The binder covers a stretch of strands and loops near the C-terminus of its target, along with the tail that follows them. The target is CcmA, a betaproteobacterial protein involved in cell shape determination, and the binder is a 92-residue minibinder. All structures and binding effects here are computed, not measured.

Target: MSAAAPTAATALDRSQDTLVIDPVRMNIVNRVAAGTSLAGDFSFKGGLLLQGELTGSGDVAGRLVVWHGARLTGRFKVLGDLYVLGRLGFDVEGEDEATEVECLGTAFVASTGVSTGRIIAARLRMYDGAVLQGPFSTTRPEHALPVLK

Starting binder, the initial running best: SEEVYEQLVELLKEEIPEDNPFFPLFKKAFKESSDVLSIEDLAILYASLLKFYDLFEGDPEVASRMSLRVRKKRKGGKTTFNFPVRLHKKSR

Flagging alanine 43 to isoleucine: predicted to be looser than the running best. In the binder's third helix, alanine rests against Pro146 of the target's tail. Isoleucine also reaches target Leu145 and Leu148, but its branched bulk may fit poorly in a space that suits a methyl group. Alanine stays.

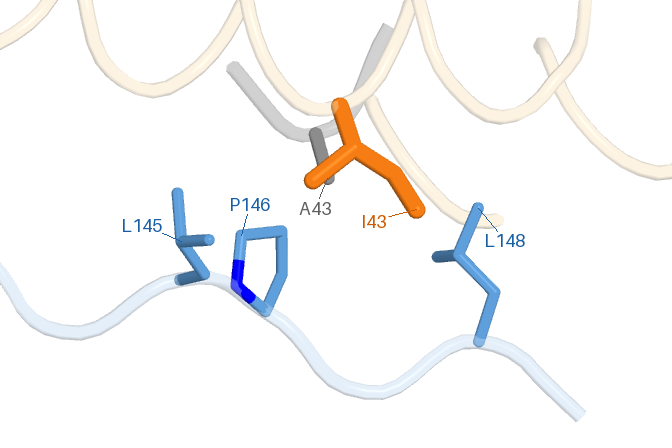
Alanine 43 to isoleucine beside target Leu145, Pro146 and Leu148, with the old side chain gray, the new one orange and target residues blue. Only one of the repeated predictions is pictured each time, with dashes for its possible hydrogen bonds; the discussion ignores those that don't recur across predictions.

The model suggests that lysine 89 to asparagine leaves affinity about where it was. This loop lysine lies against target Asp128, which the shorter, neutral asparagine only grazes. That contact seems to contribute little, and the replacement is set aside.

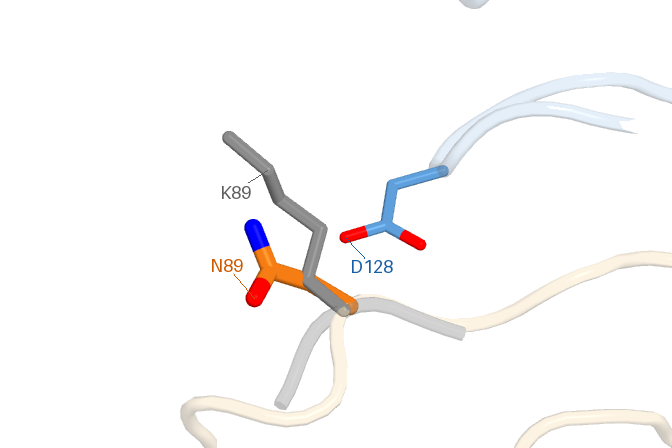
Lysine 89 to asparagine beside target Asp128.

If phenylalanine 56 is changed to aspartate, binding is predicted to be far poorer. The ring extends from a binder loop onto target Leu124, Met126 and Phe136. The mutant cannot be placed reliably, but a carboxylate would plausibly be costly to bury against these nonpolar residues. Phenylalanine stays.

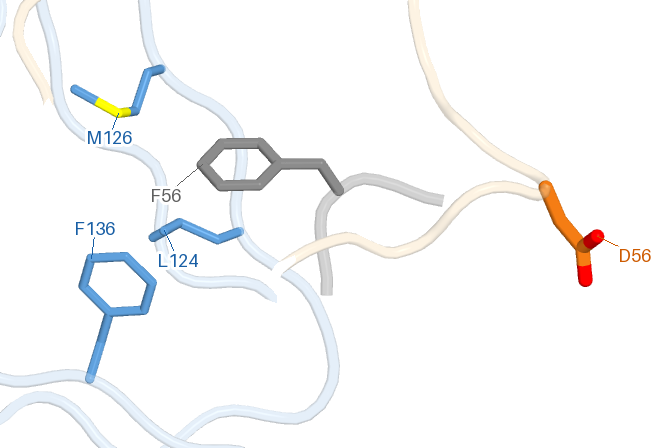
Phenylalanine 56 to aspartate, laid onto the earlier pose, with target Leu124, Met126 and Phe136.

Once arginine 86 to leucine is introduced, the binder is predicted to be neither tighter nor weaker. Arginine, in the binder's second strand, leans on target Val131, while leucine just brushes Ala130 and Val131. The greasier side chain is not kept.

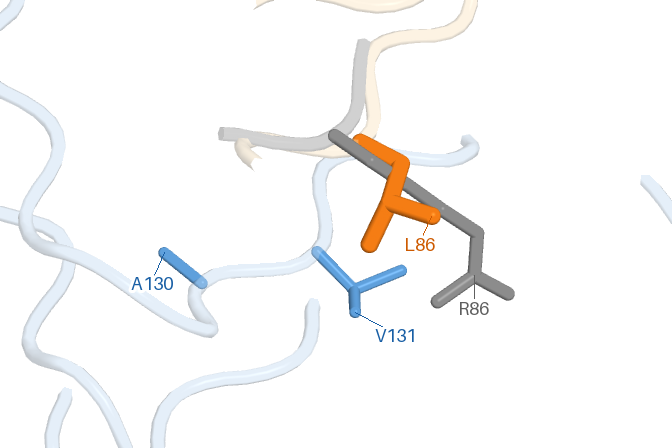
Arginine 86 to leucine beside target Ala130 and Val131.

The arginine 86 to threonine mutant is expected to bind about as tightly as the running best. Threonine generally suits strands, but it too makes only glancing contact with target Ala130 and Val131. Arginine stays, although its packing looks dispensable.

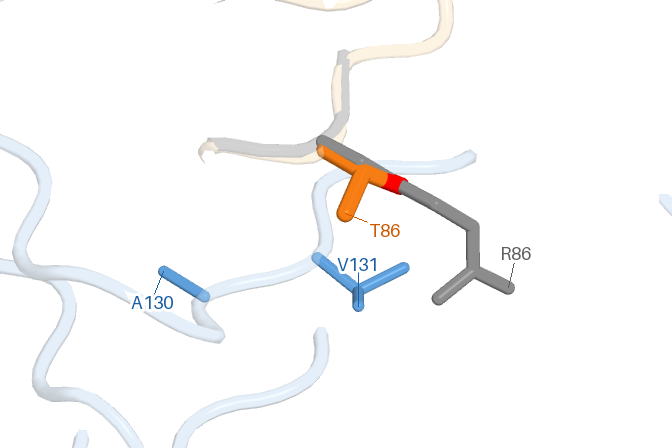
Arginine 86 to threonine beside target Ala130 and Val131.

Computationally, the binder carrying isoleucine 39 to lysine and phenylalanine 56 to leucine binds comparably to the running best. In the third helix, position 39 leaves target Leu148 to lie against Lys149 and hydrogen bond to its backbone. Binder Leu56 keeps target Leu124 but loses Met126 and Phe136, while binder Asp59 gains a salt bridge to target Arg14. Gains and losses may cancel, and neither replacement goes forward.

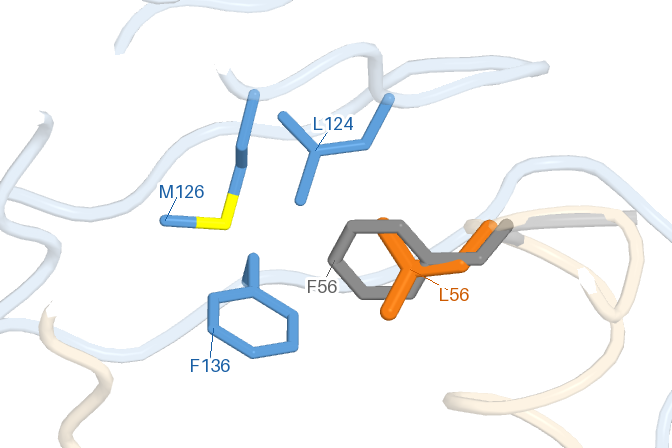
Phenylalanine 56 to leucine with target Leu124, Met126 and Phe136.

Flagging valine 62 to tyrosine: probably indistinguishable from the running best in the model. From the fourth helix, valine scarcely reaches target Met126, whereas tyrosine presses against it and hydrogen bonds to its backbone. Binder Arg65 and Leu87 lose their packing against target Asp128, perhaps offsetting the gain. Valine stays.

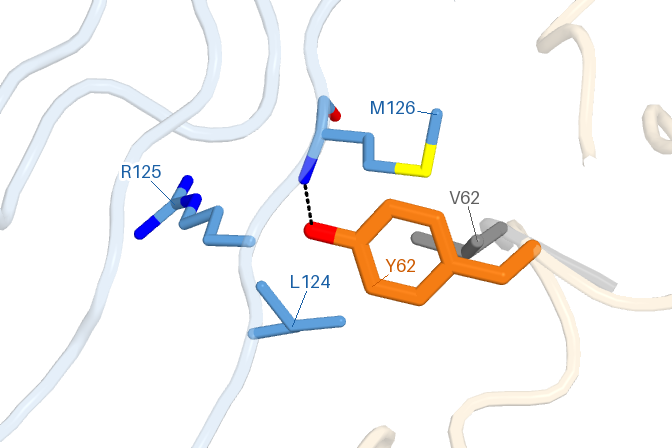
Valine 62 to tyrosine near target Leu124, Arg125 and Met126.

The model suggests that arginine 86 to phenylalanine leaves affinity about unchanged. The ring takes over the contact with target Val131, and binder Asp59 gains a salt bridge to target Arg14. Position 86 appears tolerant of very different side chains, and arginine remains.

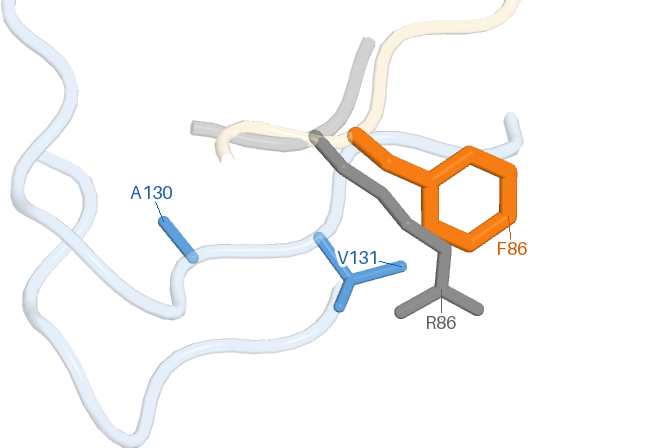
Arginine 86 to phenylalanine beside target Ala130 and Val131.

If alanine 43 to serine and leucine 87 to tyrosine are made together, binding is expected to be poorer. Serine adds a hydrogen bond to the backbone of target Pro146, and tyrosine preserves leucine's contacts in the second strand. Binder Arg65 and Arg86 stop packing against target Asp128 and Val131, respectively. Neither replacement can be singled out, and both are dropped.

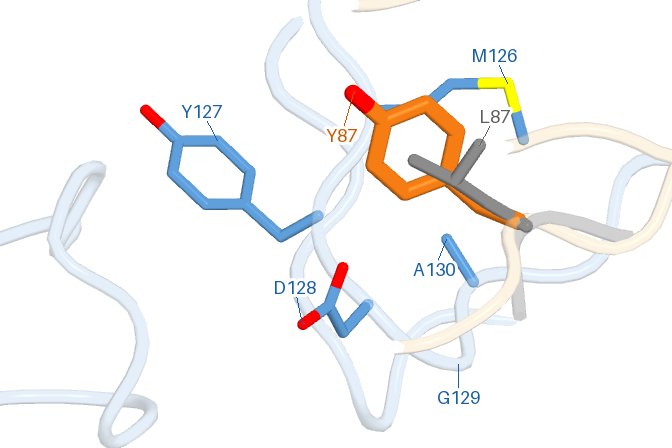
Leucine 87 to tyrosine with target Met126 through Ala130.

Once aspartate 54 to asparagine is introduced, predicted binding becomes weaker. Both versions of this third-helix residue hydrogen bond to target His143, but the mutant loses the bond from its own backbone to target Arg140. The negative charge may help hold the helix near that arginine. Aspartate stays.

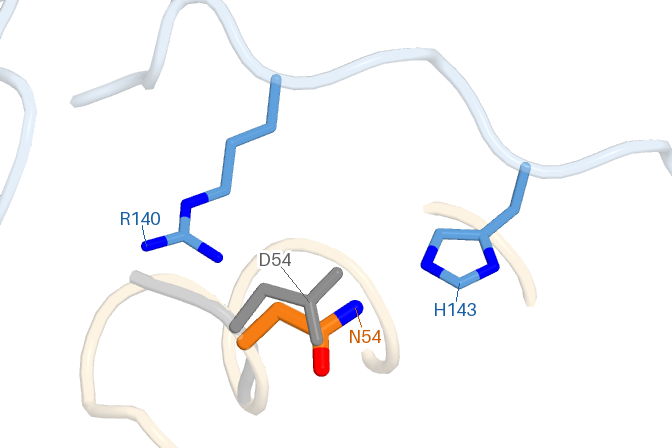
Aspartate 54 to asparagine with target Arg140 and His143.

The leucine 87 to valine mutant is predicted to bind far more tightly than the running best, and takes its place. Both residues touch target Met126, Tyr127 and Asp128 and pair their backbone with Gly129 and Ala130, so local contacts do not explain the gain. Valine's preference for strands may help. Farther away, binder Glu57 gains a backbone hydrogen bond with target Leu124 and loses its salt bridge to Arg140, while binder Phe52 shifts from target Phe136 to Leu124.

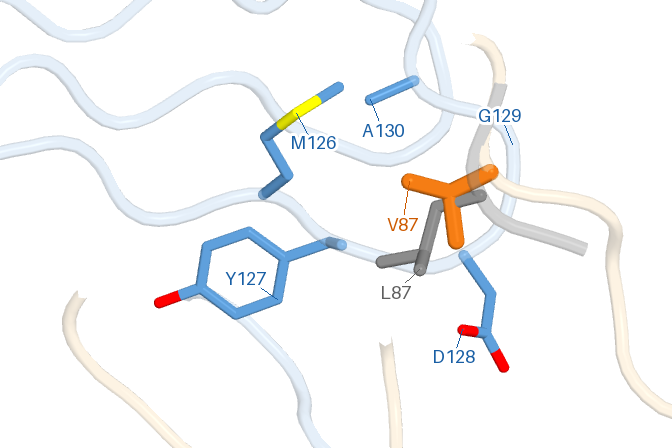
Leucine 87 to valine with target Met126 through Ala130.

Computationally, the binder carrying glutamate 57 to glutamine compares unfavorably with the running best. This loop glutamate forms a salt bridge with target Arg123, a hydrogen bond to Thr106 and a backbone bond with Leu124. Glutamine merely rests against Arg123, and the lost polar links may account for the decline. Glutamate stays.

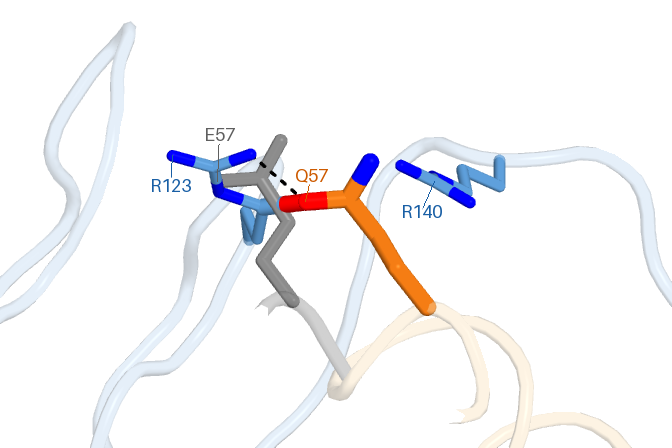
Glutamate 57 to glutamine, the old binder laid onto the new pose, with target Arg123 and Arg140.

Flagging phenylalanine 56 to lysine: predicted to be looser than the running best. The ring now sits against target Met126, whereas lysine only skims Leu124. Charge of either sign seems ill suited to this nonpolar patch, and phenylalanine remains.

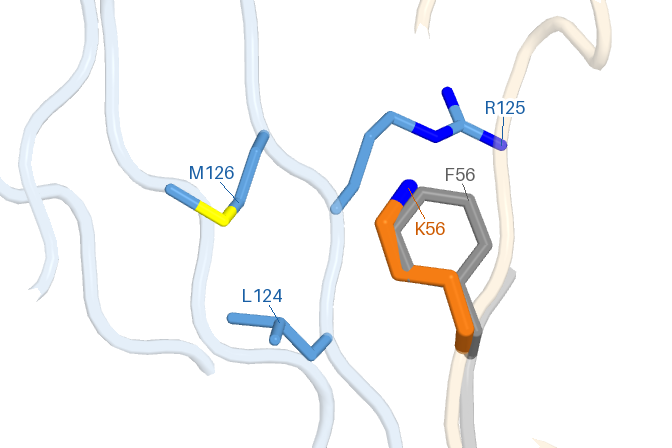
Phenylalanine 56 to lysine near target Leu124, Arg125 and Met126.

The model suggests that glutamate 57 to tryptophan leaves affinity about where it was. Tryptophan gives up the salt bridge but spreads over target Thr106, Arg123 and Arg125. Unlike glutamine, it retains the backbone bond with target Leu124, which may matter more than charge. It is not carried forward.

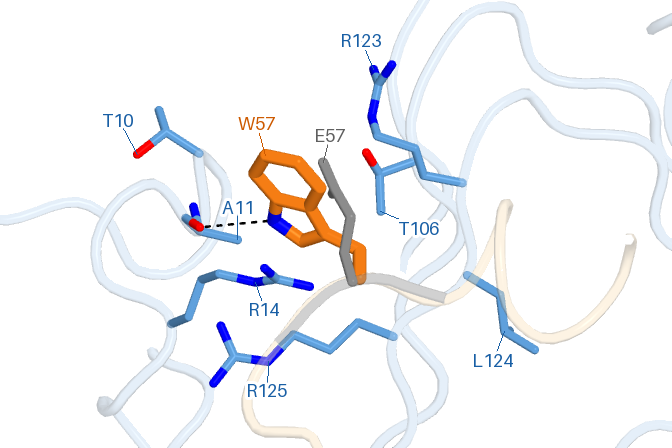
Glutamate 57 to tryptophan with target residues including Thr106, Arg123, Leu124 and Arg125.

If valine 85 is changed to tyrosine, binding is expected to be far poorer. This second-strand valine touches target Met126 and pairs its backbone with Leu132. Tyrosine adds packing against target Leu132 and Phe136, but that backbone bond disappears, as does the one between binder Glu57 and target Leu124. The ring may wedge the chains apart. Valine stays.

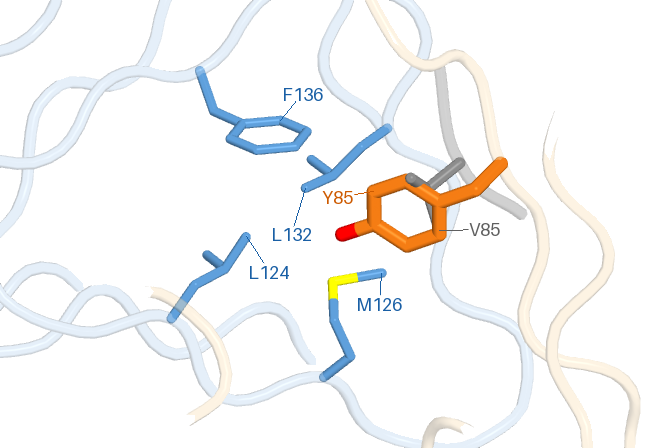
Valine 85 to tyrosine with target Leu124, Met126, Leu132 and Phe136.

Once leucine 55 to glycine is introduced, the binder becomes tighter in the model and is the new running best. This third-helix position sheds its packing against target Leu124, Phe136 and Thr138 but keeps its backbone bond with Leu124. Binder Phe52 regains target Phe136, and binder Asp54 bonds again to target Arg140. Removing the side chain may let its neighbors settle closer.

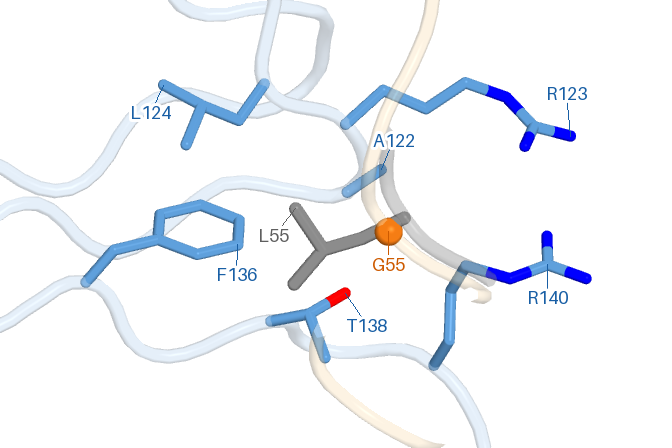
Leucine 55 to glycine with target residues including Leu124, Phe136, Thr138 and Arg140.

The mutant combining glutamate 57 to aspartate and proline 84 to serine is predicted to bind more tightly than the running best. Aspartate keeps the backbone bond with target Leu124 and trades Thr106 and Arg123 for a salt bridge with Arg125. In the second strand, serine hydrogen bonds to the backbone of target Gln133, which proline only touches, and binder Phe83 gains a backbone bond with target Phe136. The credit cannot be divided, and both go forward.

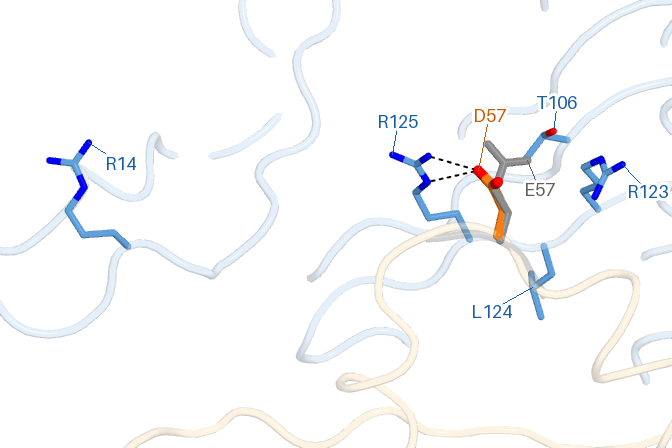
Glutamate 57 to aspartate with target Arg14, Thr106, Arg123, Leu124 and Arg125.

Computationally, the binder carrying arginine 71 to glutamine and phenylalanine 83 to tyrosine binds less favorably than the running best. In the first strand, arginine forms a salt bridge with target Glu95 and touches Pro135, while glutamine finds no lasting partner. Tyrosine touches target Pro135 and hydrogen bonds to the backbone of Phe136, but the backbone-to-backbone pairing is gone. Either loss could matter, and both replacements are dropped.

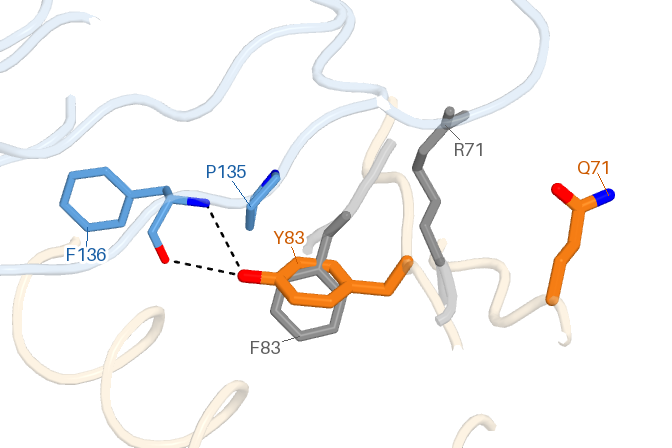
Phenylalanine 83 to tyrosine and arginine 71 to glutamine, the old binder laid onto the new pose, with target Pro135 and Phe136.

The overall best carries Gly55, Asp57, Ser84 and Val87, and is predicted to bind far better than the start, with a confidently modelled interface.

Final binder: SEEVYEQLVELLKEEIPEDNPFFPLFKKAFKESSDVLSIEDLAILYASLLKFYDGFDGDPEVASRMSLRVRKKRKGGKTTFNFSVRVHKKSR

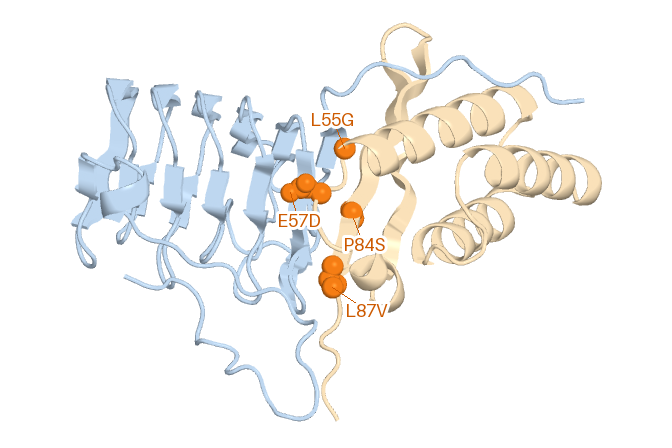
The final complex, target pale blue and binder pale orange, with side chains that differ from the start as orange spheres.

The predictions favor a binder that pairs its backbone with this target: positions 55 and 57 with target Leu124, 83 with target Phe136, 85 with target Leu132, and 87 with target Gly129 and Ala130. Compact residues appear to support this, namely glycine at 55 and valine at 85 and 87, while binder Asp57 and Ser84 are favored as a pair. The models also prefer a nonpolar side chain at binder position 56, aspartate at 54 beside target His143, and alanine at 43 against the tail. Binder positions 86 and 89 tolerate the replacements tried. The predictions argue against charge at 56, bulk at 43 or 85, and extra packing that comes at the cost of backbone pairing.